A lone tyrosine, flanked on its strand by an arginine, an asparagine and then a leucine, is the only aromatic residue at this binding site. It belongs to the target, a DNA-binding transcriptional regulator of the MarR family from Actinomycetes, and facing it is a 68-residue minibinder. All structures and outcomes here are predictions, with no affinity measurements behind them.

Target sequence: MRTEHDEVASRVLPLALNRVAARLNTETGQALAGTGLTLDQWRVLDVLATTEGLAMSEIAAAAVITGPTLTRAVDRLVDRAYIYRNLDHTDRRRVLVRLSERGAEVHRELASRVADALAASLRRLDAAEAAQLRMLLDRLAGG

Starting binder sequence: PFFTEKQIRKLNDEELLREARSYRDEKPKEIREDPDLSEEQVAEYLKVAYSNYNNMKYELEKRGVPVD

Co-folded model of the target and the binder:
């Protein structure tokens, strides 16, 4: 019984999670249409919006974006003055990426659009189911 | 050293223009010529200098002051 559960979960669950993520990513990308932002750029803004700044390695982990792709996304956002690099006040050898005031304004407006775009998909679950799914995903992520 | 957004807003137009030109022209030379920086540190610090220039340029544009 427990062995069969483990075997099915190992084959089925990764694909199911990927399919849901792909759907939500597609819907997010559609909400960003016409803004000039890619999905990766949006993820960087979204991750930074709740922090005082992060190193590139921390953004990579939080946004789940690989090194060269992350560097390109960050450089484009810097060019637009939505984010900027600065030195960490606690360790000047450490460079942090920070959300600018202009980037925070753009993020706030787009966060509302993304939330609206995802609402129909997320309403497939009721509030209790959504809360439990979030808890289970956090547990699986080790968090 | 490198400026925060709040520090940039405290500079008057003359000071801000001078700093923006410095971060465009002088700071990159100083970084490249610094014997204590590794190649990797040079590349990273050049990106920080560019970020400072961009923030200063954006503030000057808000004030209607051309950088050039």
């Amino acid at each position: 019984m427990r062995t069969e559960h483990d075997e099915v979960a190992s084959r089925v669950l990764p694909l199911a999670l990927n399919r849901v993520a792909a759907r939500l990513n597609t819907e997010t990308g559609q909400a960003l249409a016409g803004t000039g932002l890619t999905l990766d750029q949006w993820r960087v803004l979204d991750v930074l919006a709740t922090t005082e700044g992060l190193a590139m390695s921390e953004i990579a982990a939080a946004a789940v974006i690989t090194g060269p792709t992350l560097t390109r996304a960050v450089d484009r956002l810097v060019d637009r003055a939505y984010i900027y690099r600065n030195l960490d006040h606690t360790d000047r050898r450490r460079v942090l990426v920070r959300l600018s005031e202009r980037g925070a304004e753009v993020h706030r407006e787009l966060a509302s659009r993304v939330a609206d775009a995802l609402a129909a998909s997320l309403r497939r679950l009721d509030a209790a189911e959504a809360a439990q799914l979030r808890m289970l995903l956090d547990r699986l992520a080790g968090g | 050293p490198f400026f925060t957004e709040k520090q940039i807003r405290k500079l008057n137009d003359e000071e801000l223009l001078r700093e923006a030109r410095s971060y465009r022209d002088e700071k990159p030379k100083e970084i490249r010529e610094d014997p204590d920086l590794s190649e990797e540190q040079v590349a990273e610090y050049l990106k920080v200098a560019y970020s400072n220039y961009n923030n200063m340029k954006y503030e000057l544009e808000k004030r209607g002051v051309p950088v050039d």

The tyrosine is target Y84, and its strand continues through R85, N86 and L87. The binder lays helix 3 against Y84 and R85, also reaching target V78, D79, V95 and R102. Its N-terminal loop meets N86 and L87, and its helix 1 meets Y84, S100 and E101. Each design edits the running best, which at first is the starting binder.

## Design 1: R9M

Binder R9, in helix 1, forms a salt bridge with target E101. With R9M, the modelled interaction is about as strong as before, so the starting binder stays. Methionine packs against E101 without pairing charges, which suggests that the salt bridge contributes little.

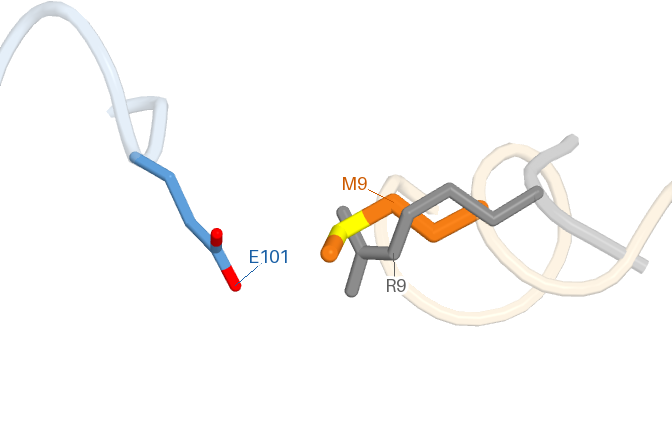
R9M beside target E101, with the old side chain gray, the new one orange and the target blue. Each close-up shows one of several predicted models, with close polar atoms joined by dashes; some don't hold up in repeat predictions, and the text doesn't count them.

## Design 2: K47H

K47H replaces a helix 3 lysine that rests against target R85, positive charge near positive charge. The modelled interaction gets weaker, and the edit is dropped. Histidine cannot be placed reliably, so there are no new contacts to read. Its shorter, stiffer side chain may fail to reproduce the lysine's packing.

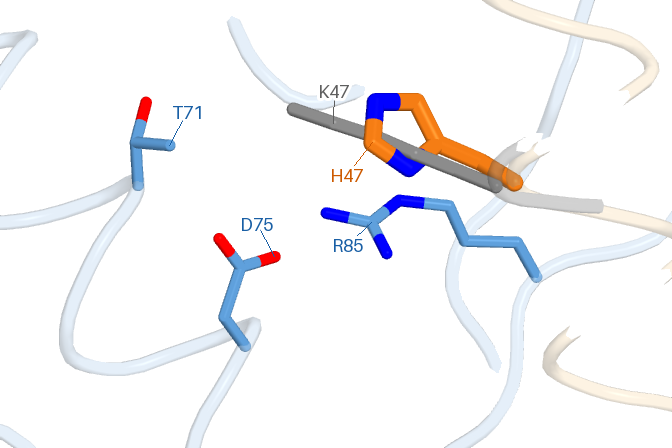
K47H with target T71, D75 and R85.

## Design 3: K47A

K47A cuts the same lysine, which lies on target R85, back to a methyl group. Again the modelled interaction weakens, and K47 stays. This pose is also too uncertain to interpret, but losing the long side chain probably costs more than relieving the charge repulsion returns.

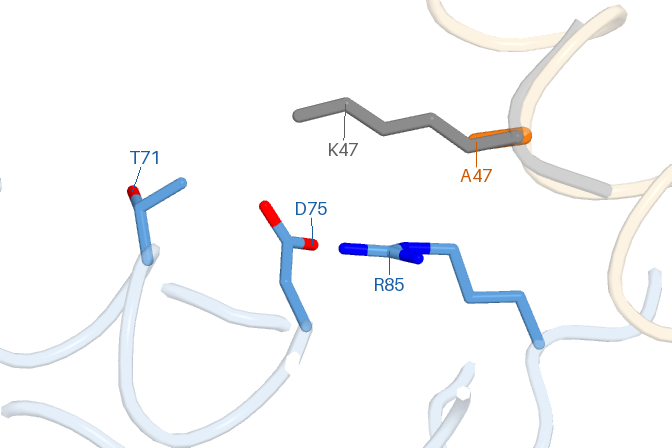
K47A near target T71, D75 and R85.

## Design 4: F3K and Y58W

F3K changes a loop residue that makes a backbone hydrogen bond to target N86. Y58W changes a helix 3 tyrosine that both packs against and hydrogen-bonds to target R102. Together they strengthen the modelled interaction, and both enter the running best.

K3 keeps the backbone bond. W58 gives up the hydrogen bond but spans target A81 and R102. Elsewhere, binder Y45 bonds to the backbone of target R92, binder R9 settles against target E101, and binder S51 trades packing on target R85 for V78. The broader ring is a tempting explanation, but this design cannot separate the two edits.

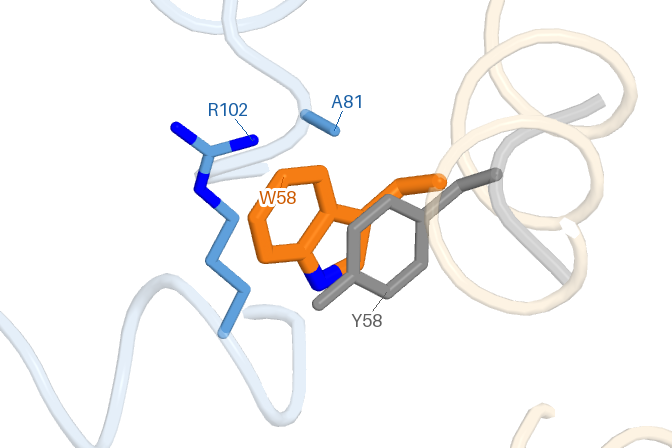
Y58W with target A81 and R102.

## Design 5: V48I

Binder V48, in helix 3, touches target R85 and V95, and V48I lengthens it by one carbon. The modelled interaction gets stronger, making this the running best.

Isoleucine keeps both contacts and also reaches target N86 and L87. It probably fills the space over the strands better, enough to outweigh the loss of two hydrogen bonds to the target backbone (binder Y45 to R92, binder N54 to D79) and of W58's contact with target A81.

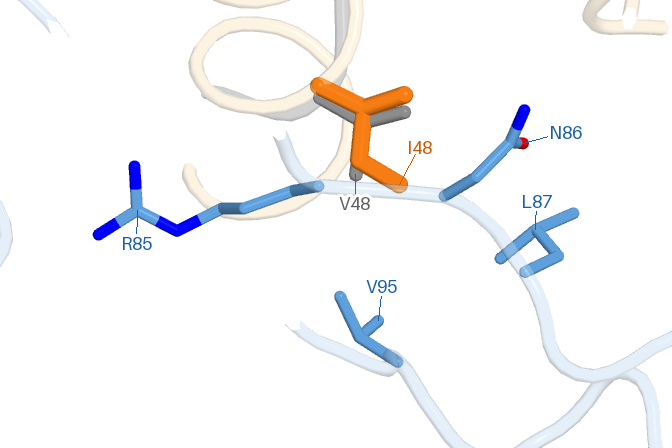
V48I among target R85, N86, L87 and V95.

## Design 6: F2H

In the binder's N-terminal loop, F2 lies against target L87. F2H makes the modelled interaction much weaker and is discarded. No trustworthy pose emerges, though a smaller, polar ring would plausibly be a poor partner for a leucine.

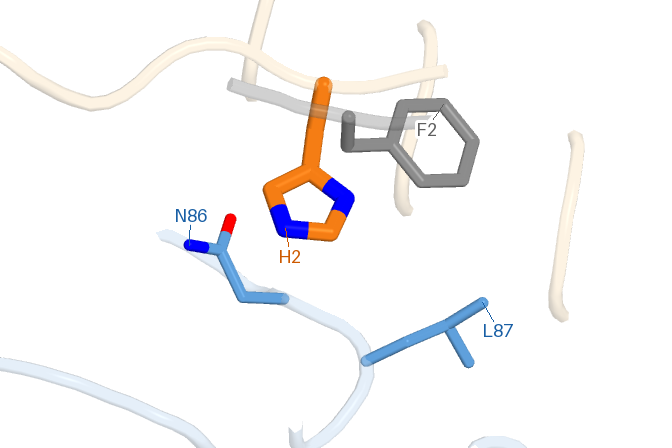
F2H beside target N86 and L87.

## Design 7: R9K

R9K swaps the binder arginine that packs and pairs with target E101 for another basic residue. The modelled interaction is essentially unchanged, and R9 is retained. Lysine preserves both the packing and the salt bridge, so the arginine's guanidinium group appears to offer nothing special.

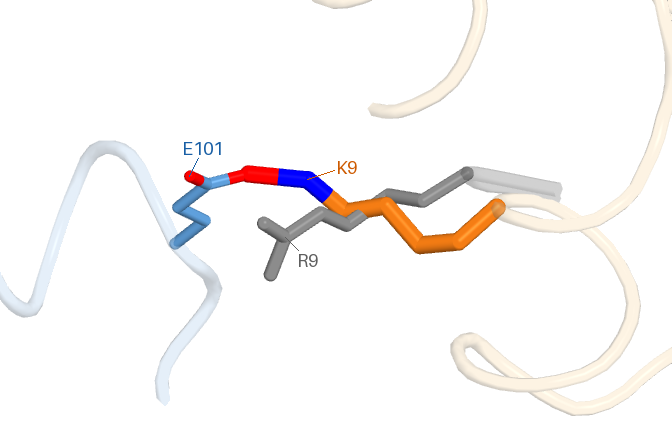
R9K next to target E101.

## Design 8: N52L

In the running best, N52 of helix 3 hydrogen-bonds to the backbone of target R85. N52L substitutes a nonpolar side chain of similar size. The modelled interaction becomes much stronger, and the edit is carried forward.

L52 packs against target Y84, and binder P1 gains a contact with target L87. Covering the tyrosine ring with hydrocarbon is probably worth more than the lost hydrogen bond, since an amide must give up bonds to water to make one at an interface.

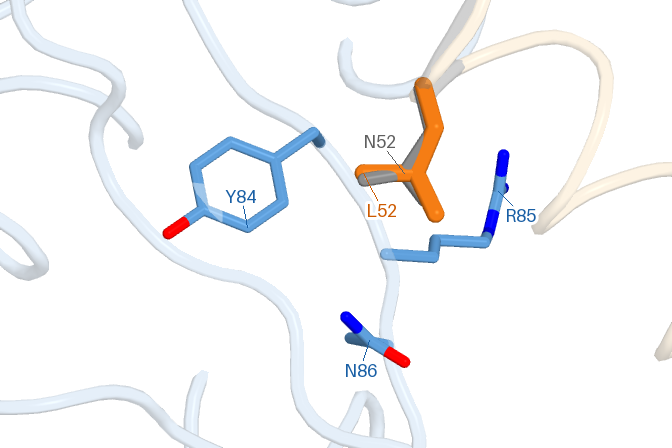
N52L with target Y84, R85 and N86.

## Design 9: R9T and W58Y

Binder R9 now only packs against target E101, while W58 rests on target R102. R9T shortens the first, and W58Y restores the original tyrosine at the second. The modelled interaction holds about level, so neither is kept.

T9 hardly reaches E101, Y58 still lies on R102, and binder N55 picks up target Y84. Unless the effects cancel, neither the long side chain at 9 nor the larger ring at 58 matters much.

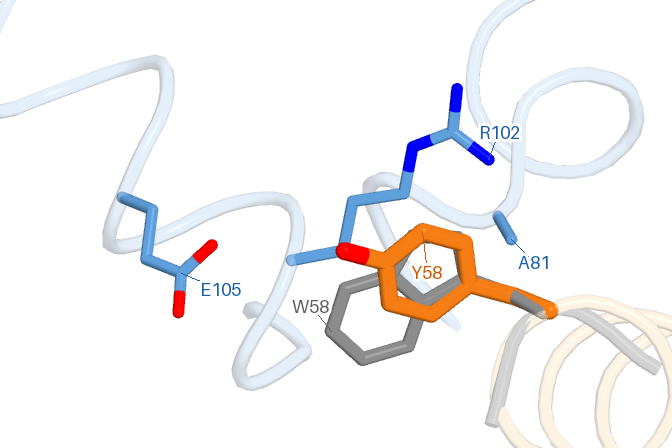
W58Y, made alongside R9T, with target A81, R102 and E105.

## Design 10: W58Y

Here W58Y alone replaces the tryptophan on target R102. There is little change in the modelled interaction, and W58 remains. Tyrosine packs against the same arginine, so either ring seems sufficient. This casts doubt on tryptophan as the source of the gain in design 4, although the surrounding interface has changed since then.

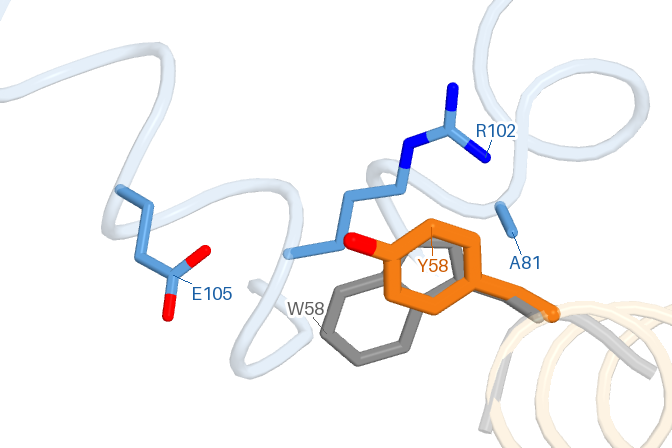
W58Y near target A81, R102 and E105.

## Design 11: F2W

F2W enlarges the binder ring that sits on target L87. A weaker modelled interaction results, and phenylalanine stays. Tryptophan still touches L87, but binder P1 and Y45 both lose their contacts with it. The extra bulk seems to disturb a small cluster gathered around that leucine.

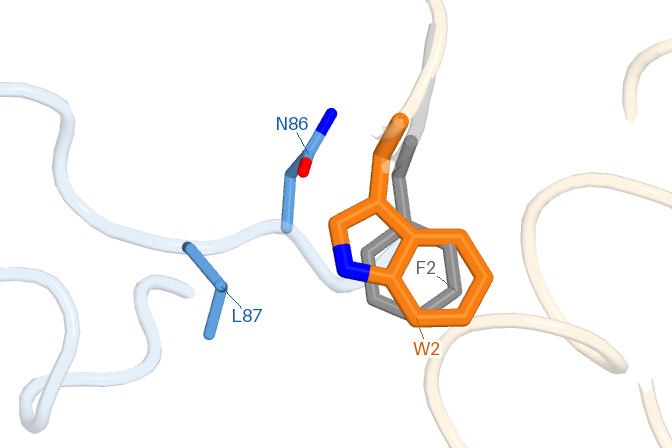
F2W with target N86 and L87.

## Design 12: F2L

F2L exchanges the same ring on target L87 for a smaller, aliphatic side chain. The modelled interaction weakens sharply, and the edit is rejected. L2 contacts target N86 instead of L87, and binder P1 leaves L87 too. Taken with histidine and tryptophan, this suggests that the position needs phenylalanine's size and shape as well as its hydrophobicity.

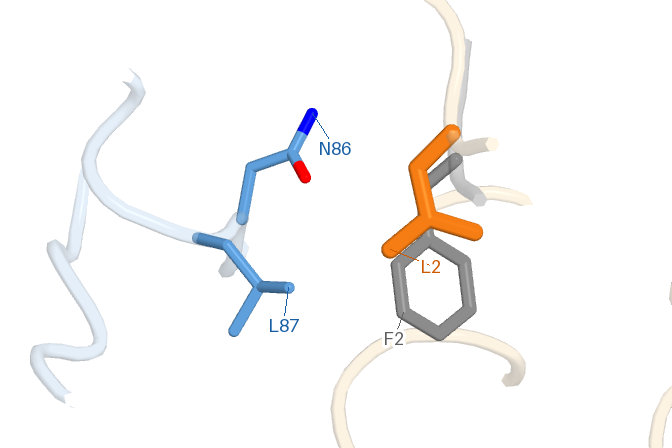
F2L near target N86 and L87.

## Design 13: K3L

Binder K3 holds target N86 through a backbone hydrogen bond, and K3L removes its charge. The modelled interaction is neither clearly stronger nor weaker, leaving K3 in place. Leucine makes the same bond, as one would expect of a contact that uses the main chain.

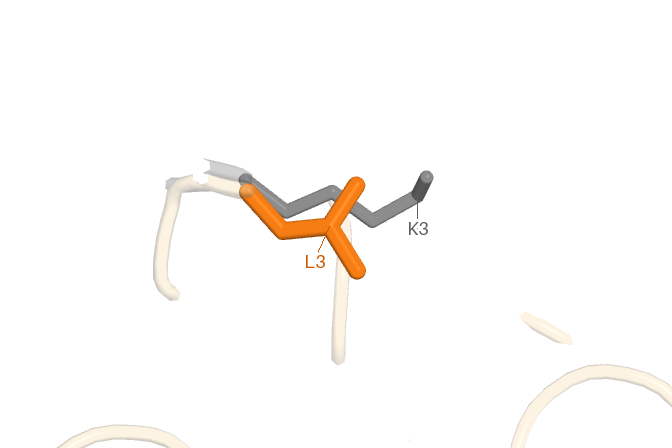
K3L, with no target residue close enough to be drawn.

## Design 14: I48T

Binder I48 spans target R85, N86, L87 and V95, and I48T makes it smaller and more polar. This weakens the modelled interaction, so isoleucine stays. Threonine retains only R85. It is branched near the backbone like isoleucine, but apparently lacks the nonpolar surface to cover L87 and V95.

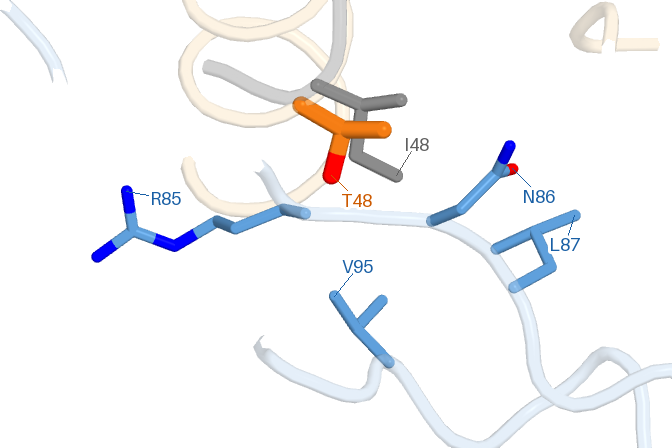
I48T among target R85, N86, L87 and V95.

## Design 15: T4Y and I48Q

T4Y enlarges a binder loop residue that just grazes target N86, while I48Q replaces the isoleucine covering target R85, N86, L87 and V95. The modelled interaction comes out far weaker, and both are dropped.

Y4 reaches target Y84, but Q48 touches only N86. Binder P1 loses target L87, and K3 loses its backbone bond to N86. Regained contacts, from binder N54 to the target D79 backbone and from W58 to target A81, do not compensate. A polar residue at 48 is a likely culprit given I48T, but T4Y may also displace the loop.

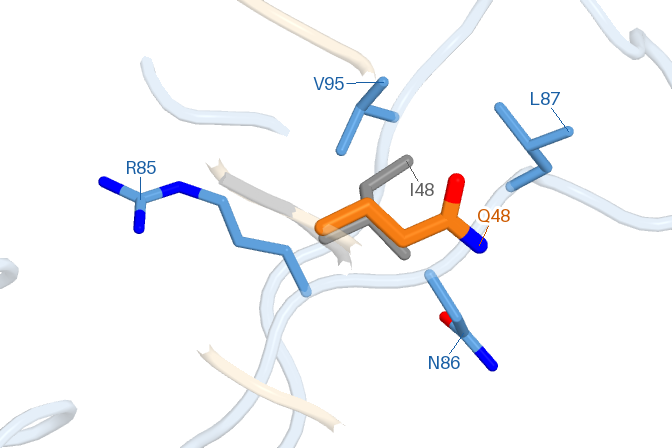
I48Q with target R85, N86, L87 and V95.

## Design 16: K47M

K47M replaces the binder lysine lying on target R85 with an uncharged chain of similar length. The modelled interaction stays much the same, as does the running best. Methionine keeps the packing against R85. Since histidine and alanine both fared worse in an earlier background, a long, flexible chain seems to count for more here than charge.

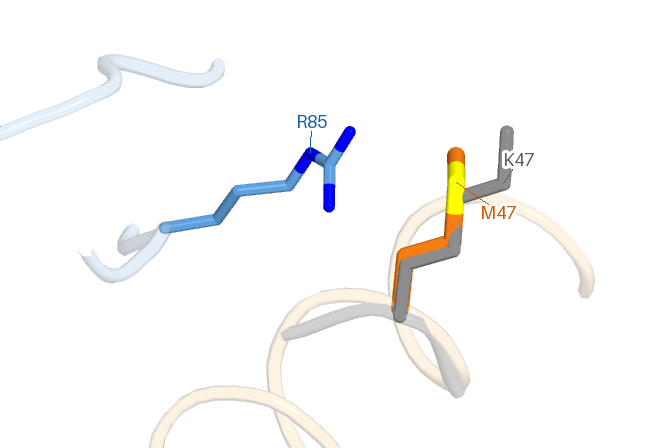
K47M beside target R85.

## Design 17: P1E and E5M

P1E alters the binder's first residue, which touches target L87. E5M alters a helix 1 glutamate that packs against target Y84, S100 and E101 and hydrogen-bonds to the E101 backbone. The pair leaves the modelled interaction about where it was and is not adopted.

E1 merely brushes target R92, and M5 keeps only Y84. Binder N55, however, gains packing against target A81 and Y84 and a hydrogen bond to the backbone of target I83. These gains may offset the losses, but the contacts do not settle it.

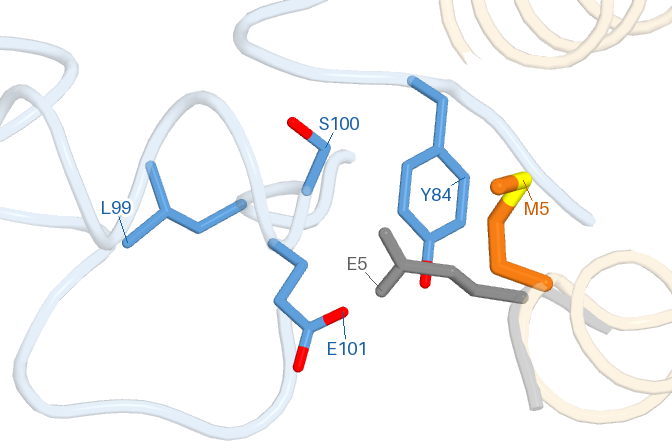
E5M with target Y84, L99, S100 and E101.

## The overall best

Design 8 ranks best, carrying F3K, V48I, N52L and Y58W. Its modelled interaction is much stronger than that of the starting binder, and its interface is predicted with confidence.

Final binder sequence: PFKTEKQIRKLNDEELLREARSYRDEKPKEIREDPDLSEEQVAEYLKIAYSLYNNMKWELEKRGVPVD

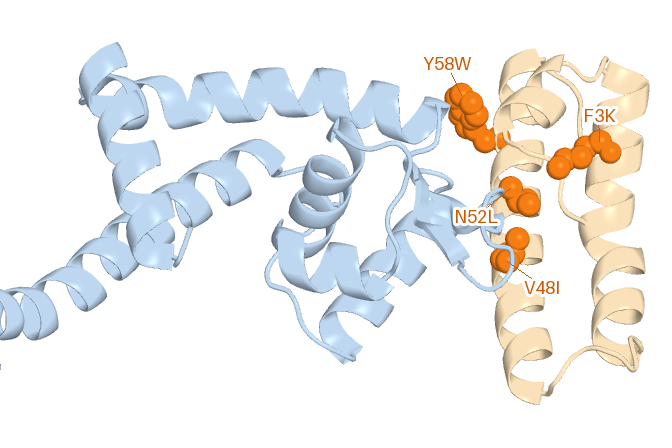
The final complex, with the target pale blue, the binder pale orange and the side chains that differ from the start as orange spheres.

## What this target wants

The predictions favor closely fitted nonpolar packing along the target strand from Y84 to L87, carried chiefly by three binder positions. Leucine at 52 covers Y84, isoleucine at 48 spans R85 through L87 and reaches V95, and phenylalanine at 2 sits on L87. Beside them, binder position 47 does best with a long, flexible side chain against target R85, either lysine or methionine.

Other binder positions look more forgiving. Position 58 accepts tyrosine or tryptophan against target R102, position 3 keeps its backbone bond to target N86 with quite different side chains, and position 9 needs no salt bridge. Binder Y50, S51 and N54 supply hydrogen bonds to target D79 and the backbones of R85 and V78, respectively, but none is edited, so their importance is untested.

The predictions argue against polar residues at binder positions 48 and 52, against histidine or alanine at 47, and against replacing the phenylalanine at 2 with a bulkier, smaller or more polar side chain.